Recognition of a Eubacterium XRE family regulator by a nanobody

The target is an XRE family transcriptional regulator from Eubacterium, or possibly one domain of it. The nanobody is modelled against a site made of helices and adjoining loops.

Target sequence: MFYYNIKESGKRIKELRKAKGLTQEKLSEKIGISCQGLKMIECGINGARIDTFVYLAEVLDTTIDYLVLGRSCMVIDDE

Starting nanobody: QVQLQESGGGLVQAGGSLRLSCAASGNTISNLPMGWYRQAPGKEREFVAAIFHRGSTNYADSVKGRFTISRDNAKNTVYLQMNSLKPEDTAVYYCASIANGYWGQGTQVTVSS

Backbone model:
Amino acid sequence: MFYYNIKESGKRIKELRKAKGLTQEKLSEKIGISCQGLKMIECGINGARIDTFVYLAEVLDTTIDYLVLGRSCMVIDDE
Amino acid sequence: QVQLQESGGGLVQAGGSLRLSCAASGNTISNLPMGWYRQAPGKEREFVAAIFHRGSTNYADSVKGRFTISRDNAKNTVYLQMNSLKPEDTAVYYCASIANGYWGQGTQVTVSS
């Protein structure tokens, strides 16, 4: 069962940001939140709002489903 | 669960080209963020290239203009085309699903002067 794990979601955001070559300052600017707010989201201290996830998915070229649940599969896994 | 297998490494002279392949099995890698990383002896693993959900890409500065990442969803495979190779590109190259914890076993690339 997938669920919103704030800590795991923050790790995914951080790793995708790094792979995009973006600093926390640059990403927070692009998604319209404070740099501190992004730090707290990435560290898993705070969850992100829905509108923040929409902007994150757009900027990081991923899906909200992947960011929130770690699920991004067009084909079902073998279980 | 995704299993990743790199291939295409080998020995090549400086200025040459190689194409690495990363075949996925057990699940599709379509639309997943995928990347290539490398590790030279005595150095930490470093980012090389990434391809994202809608096909955007990013490259380390050291490989921009020489390397191209691509994906063939029909073959469930990610590629790294490496041109104008330099001795400093010598490393074990790893394919990975970014932020998902799946890594290949690595393929050796050796560039001789």

Numbering is sequential along each chain and follows no antibody scheme. At the outset, nanobody P33, F47, F52, I98 and A99 cover the helical surface from target R12 to K20. CDR2 gathers hydrogen bonds around target D61, while CDR1 and CDR3 meet at target Y66. All structures here are computed, as is each verdict on whether a mutation helps binding, harms it or leaves it alone.

1. The mutant T28P, S30T, I98L ranks far lower than the starting design, which remains the baseline. Before the change, nanobody T28 touches target M74, S30 has no steady partner, and I98 rests against target A19 while its backbone hydrogen-bonds to Y66. The mutant cannot be placed reliably on the target, and this comparison cannot divide the blame among its mutations.

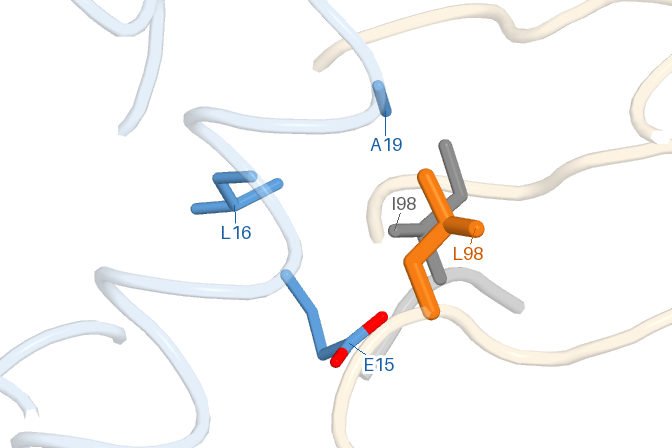
I98L beside target E15, L16 and A19, with the old side chain in gray, the new one in orange and target residues in blue. Each close-up shows one of several predicted models, with close polar atoms joined by dashes; the description keeps to bonds found in a majority of the models.

2. I98L alone is predicted to bind far worse and is dropped. Again no dependable binding mode emerges, so this CDR3 mutation could by itself account for the previous result. Leucine matches isoleucine in size but branches farther from the backbone, which suggests that shape matters near target A19, beyond simple hydrophobicity.

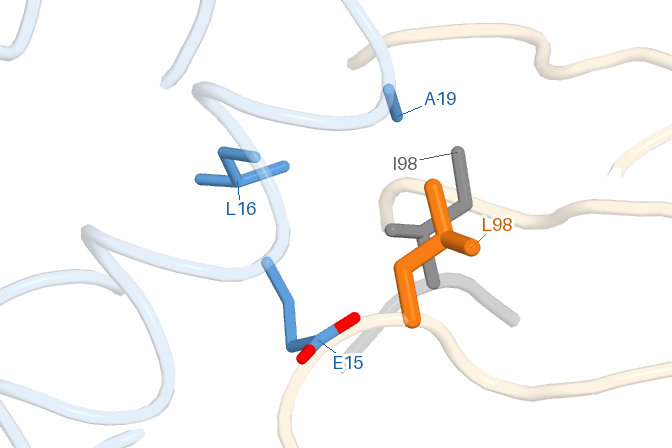
I98L with target E15, L16 and A19.

3. With S97D the modelled interaction gets stronger, and this mutant becomes the baseline. The CDR3 serine has no steady target contact, whereas aspartate touches target Y66 and hydrogen-bonds to it; a carboxylate is a good acceptor for a tyrosine hydroxyl. The loop also adjusts: the backbone bond to Y66 passes from nanobody I98 to A99, which leaves target E15 for L16 and Y66.

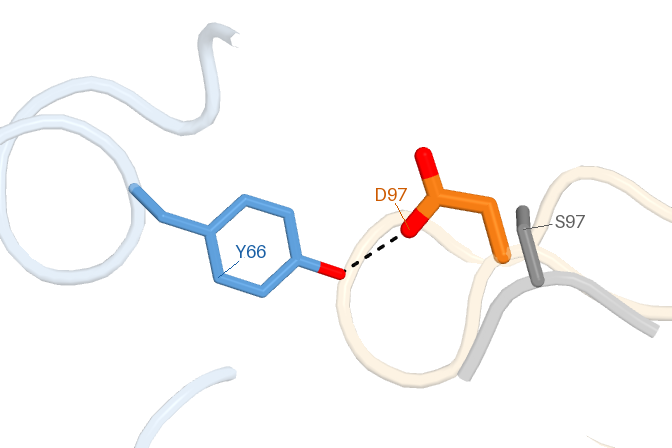
S97D with target Y66.

4. Together, L32Y, F52Y and A99L are predicted to destabilize the complex severely, and none is kept. In the baseline, L32 lies against target Y66 and S72, F52 against A19, K20 and D61, and A99 against R12, L16 and Y66. Every replacement is larger, so crowding is plausible, but the mutant's placement is too uncertain to show where.

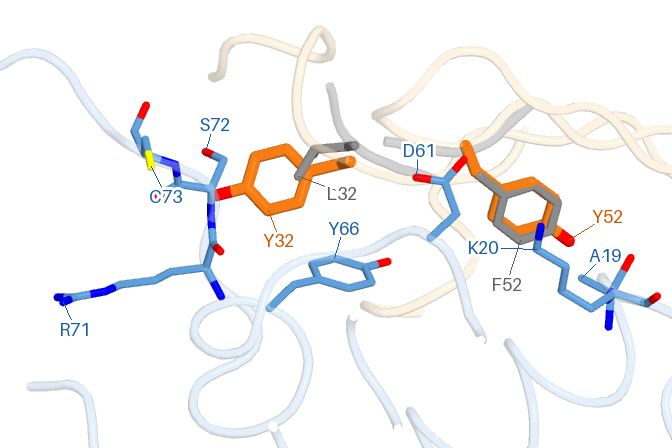
F52Y and L32Y, laid onto the earlier design's pose, with target A19, K20, D61, Y66 and S72.

5. A99G ranks higher and is carried forward. Glycine retains the backbone hydrogen bond to target Y66 but gives up alanine's packing against R12, L16 and Y66. These contacts do not explain the gain, although a more adaptable CDR3 backbone is one possibility.

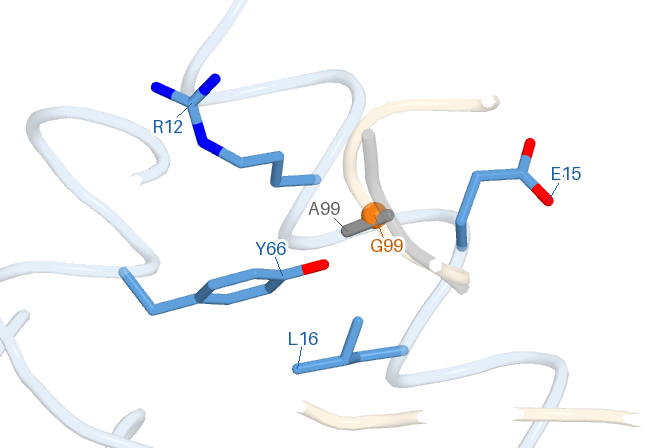
A99G with target R12, E15, L16 and Y66.

6. For F52R, predicted affinity is much lower, so phenylalanine stays. Its ring lies against target A19, K20 and D61, and the arginine mutant finds no well-defined position. A flexible, charged chain probably replaces that flat nonpolar surface poorly, especially beside the positive charge of K20.

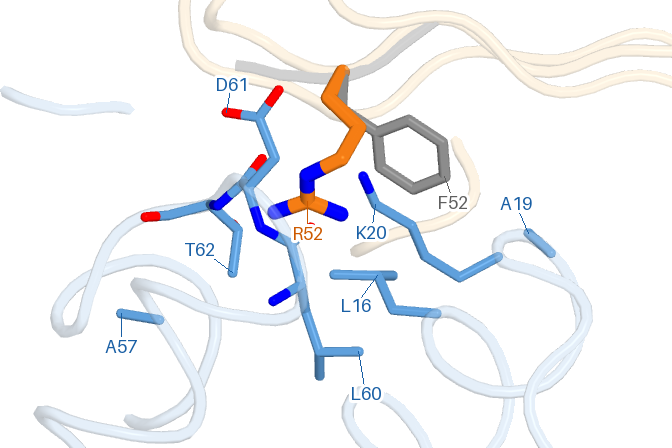
F52R, laid onto the earlier design's pose, with target L16, A19, K20 and D61.

7. The combination I29Y, R54K, G99A is predicted to bind better and becomes the baseline. Where I29 has no steady contact, Y29 lies along the target loop from R71 to M74 and pairs its backbone with that of S72. Nanobody N27 gains a backbone pairing with target M74, and D97 a hydrogen bond to S72. K54 moves the CDR2 salt bridge from target D61 to E58, and A99 recovers its earlier packing. The newly engaged loop is an attractive explanation, but no single mutation can be credited.

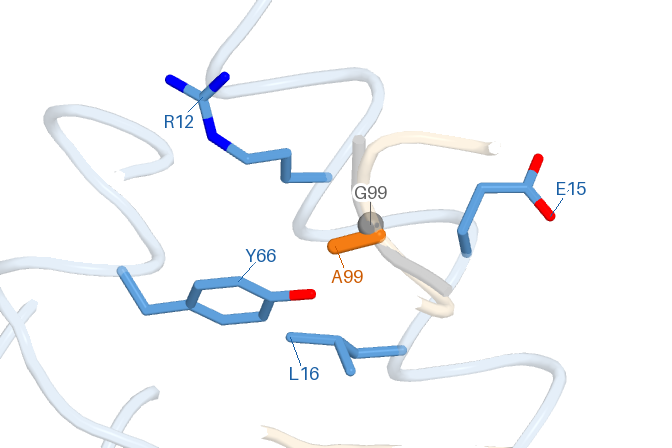
G99A with target R12, E15, L16 and Y66.

8. With H53F, K54R and D97S, the modelled interaction gets much weaker, and the baseline stands. F53 preserves the backbone pairing with target D61 and contact with T62 and T63, while R54 returns the salt bridge to D61. S97 loses the hydrogen bonds to target Y66 and S72, and nanobody N27 loses its pairing with M74. A looser hold on the target loop may be responsible, though the mutations are not separated here.

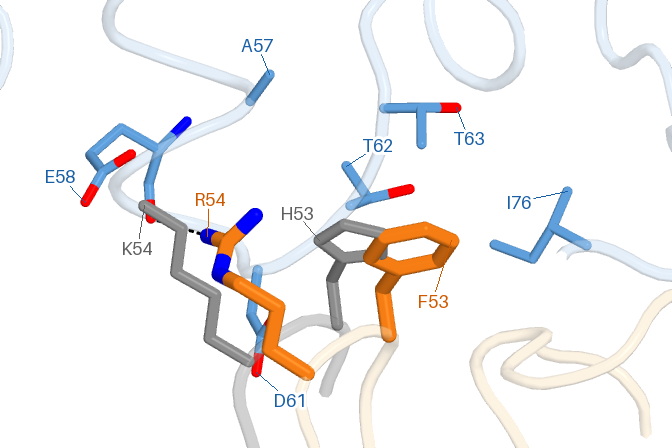
H53F and K54R with target E58, D61, T62 and T63.

9. N27F ranks lower and is not retained. The CDR1 asparagine touches target C73 and I76 and pairs with the M74 backbone. Phenylalanine instead meets S72 and C73 without that pairing, and nanobody Y29 loses its backbone bond to target S72 and its contact with C73 and M74. The ring seems to disturb the alignment of the two loops.

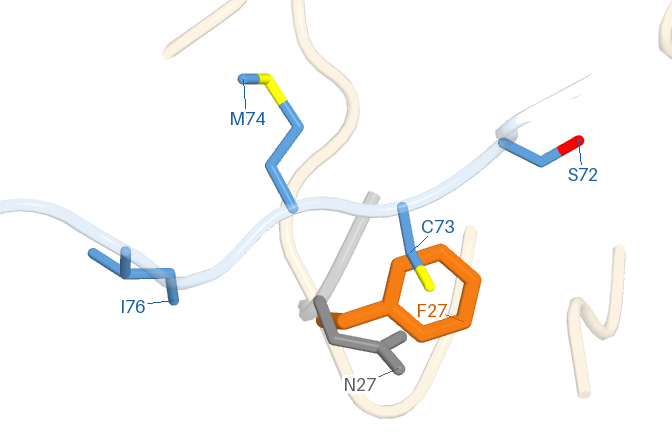
N27F with target S72, C73, M74 and I76.

10. The mutant T28L, Y29N, N100F is predicted to bind far worse and is set aside. L28 touches target S72, and N29 keeps the backbone pairing there but lacks tyrosine's contact with M74. F100 lies against target E15, giving up asparagine's hydrogen bonds to G70 and S72, and nanobody D97 also loses its bond to S72. The new contacts apparently fail to repay these losses, whose individual costs are unknown.

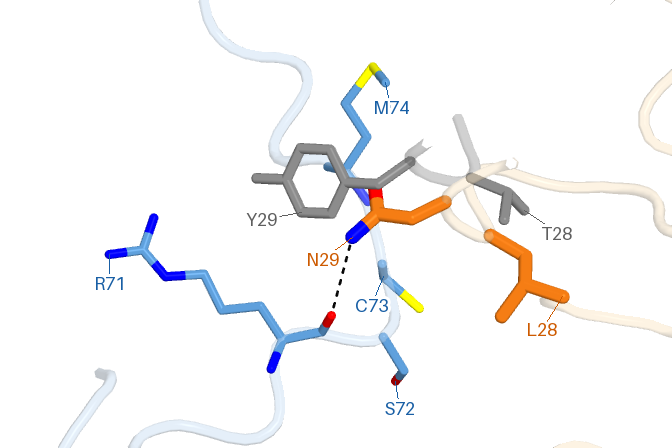
Y29N and T28L with target R71, S72, C73 and M74.

11. Predicted affinity is lower for T28S, leaving the baseline unchanged. Either residue only grazes target S72 and C73. With serine, however, nanobody Y29 loses packing against target R71 and S72, and N100 its hydrogen bond to S72. The branched threonine may act indirectly, by shaping CDR1.

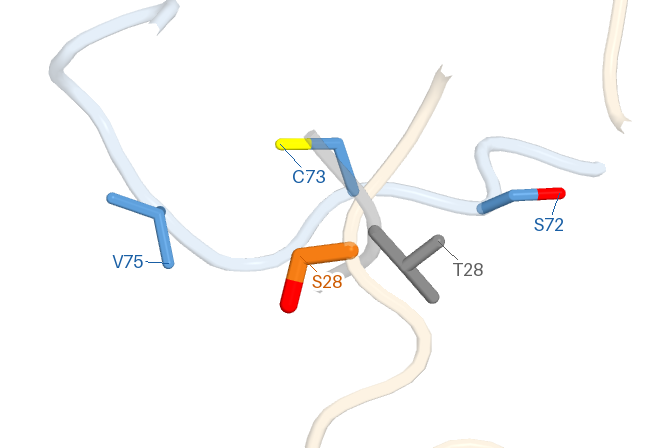
T28S with target S72, C73 and V75.

12. N58T ranks about the same, and the baseline keeps asparagine. Both CDR2 residues hydrogen-bond to the backbone of target A19 and touch K20. A hydroxyl can apparently stand in for the amide as the donor.

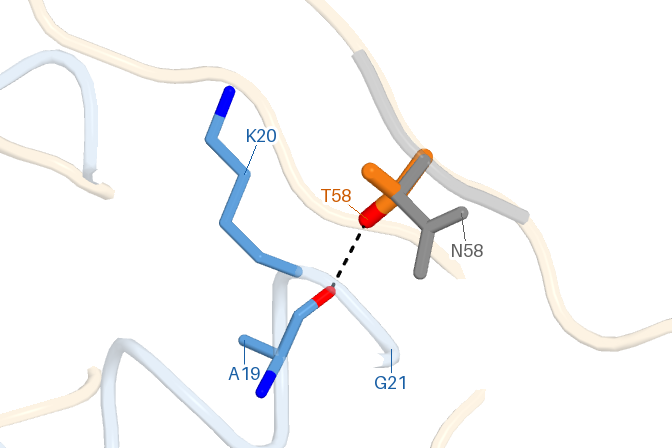
N58T with target A19, K20 and G21.

13. L32K is predicted to destabilize the complex greatly and is discarded. Leucine touches both target Y66 and S72, whereas lysine keeps only Y66. Nanobody N27 also loses its pairing with target M74, and Y29 its contact with R71. A compact nonpolar side chain probably supports CDR1 here better than a long, charged one.

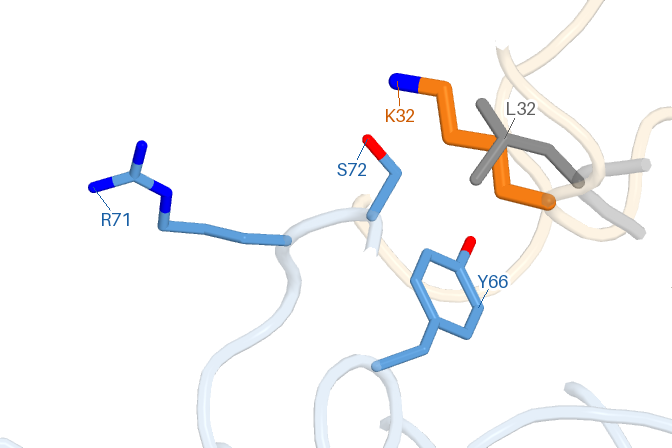
L32K with target Y66, R71 and S72.

14. H53Q makes the modelled interaction much weaker, so histidine remains. Glutamine keeps the backbone pairing with target D61 and adds hydrogen bonds to T62 and the T63 backbone, but loses packing against D61 and T63. Farther away, nanobody N27 loses contact with target C73, and N100 its bond to S72. The fit of the ring may be worth more than new hydrogen bonds, which must compete with water.

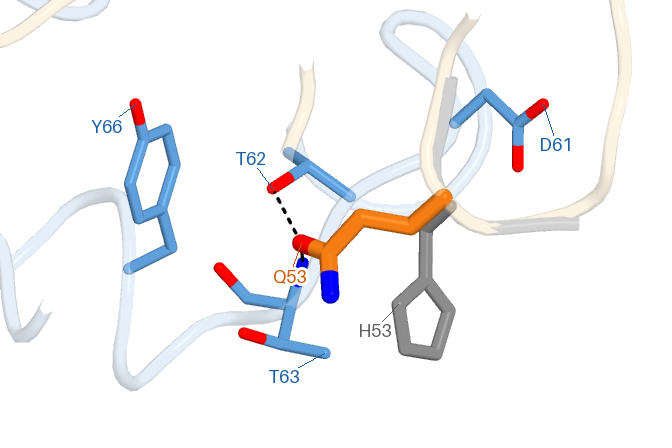
H53Q with target D61, T62, T63 and Y66.

15. The mutant T28N, F52D, N100L ranks far lower and is dropped. It has no trustworthy docked structure, so only the old contacts offer clues. F52D replaces a ring lying against target L16, A19, K20 and D61 with a charge that D61 could repel, and N100L removes the amide that bonds to target G70 and S72. Either could be costly, and T28N may contribute.

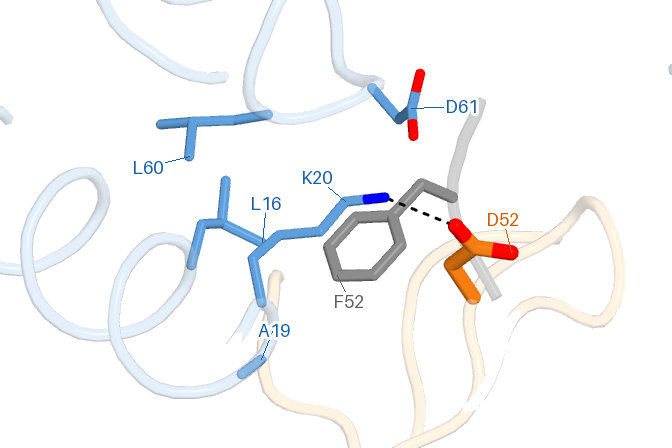
F52D with target L16, A19, K20, L60 and D61.

16. D97S alone is predicted to bind far worse, and aspartate is retained. Serine loses the hydrogen bonds to target Y66 and S72, and the backbone pairings of nanobody N27 and Y29 with the target loop disappear too. D97 thus appears to help hold that loop where CDR1 can meet it. Its loss could suffice to explain mutant 8, leaving the effects of H53F and K54R unresolved.

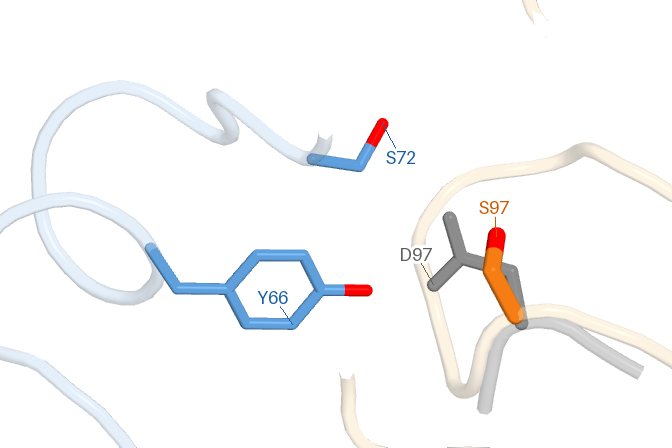
D97S with target Y66 and S72.

The best design is mutant 7, which differs from the start by I29Y, R54K and S97D. It ranks far higher than the starting nanobody, and its interface is predicted with confidence.

Final nanobody: QVQLQESGGGLVQAGGSLRLSCAASGNTYSNLPMGWYRQAPGKEREFVAAIFHKGSTNYADSVKGRFTISRDNAKNTVYLQMNSLKPEDTAVYYCADIANGYWGQGTQVTVSS

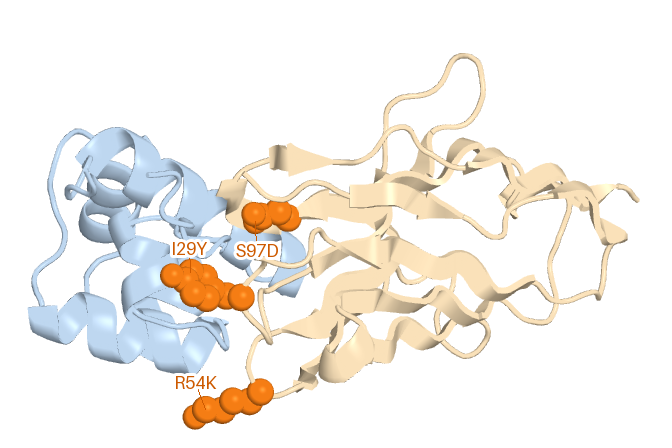
The whole final complex, with the target in pale blue, the nanobody in pale orange and the side chains that differ from the start as orange spheres.

Against the target helix bearing L16 and A19, the predictions favor closely fitted nonpolar side chains: phenylalanine at nanobody position 52 and isoleucine at 98, supported by P33 and F47. Position 99 suits a small residue; glycine ranks higher in the direct comparison, although the best design carries alanine. Around target E58, D61 and K20, they favor a CDR2 with histidine at 53, a positive residue at 54 and hydrogen bonding from S56 and either asparagine or threonine at 58.

At target Y66 and the loop from G70 to M74, the clearest predicted preference is for aspartate at nanobody position 97. N27, T28 and L32 each outrank the single replacement tried, while the case for an aromatic Y29 and a polar N100 rests on contacts and combined mutations. The predictions argue against charge at 32 or 52, a bulky ring at 27, glutamine at 53, and treating swaps such as I98L or T28S as harmless because they look conservative.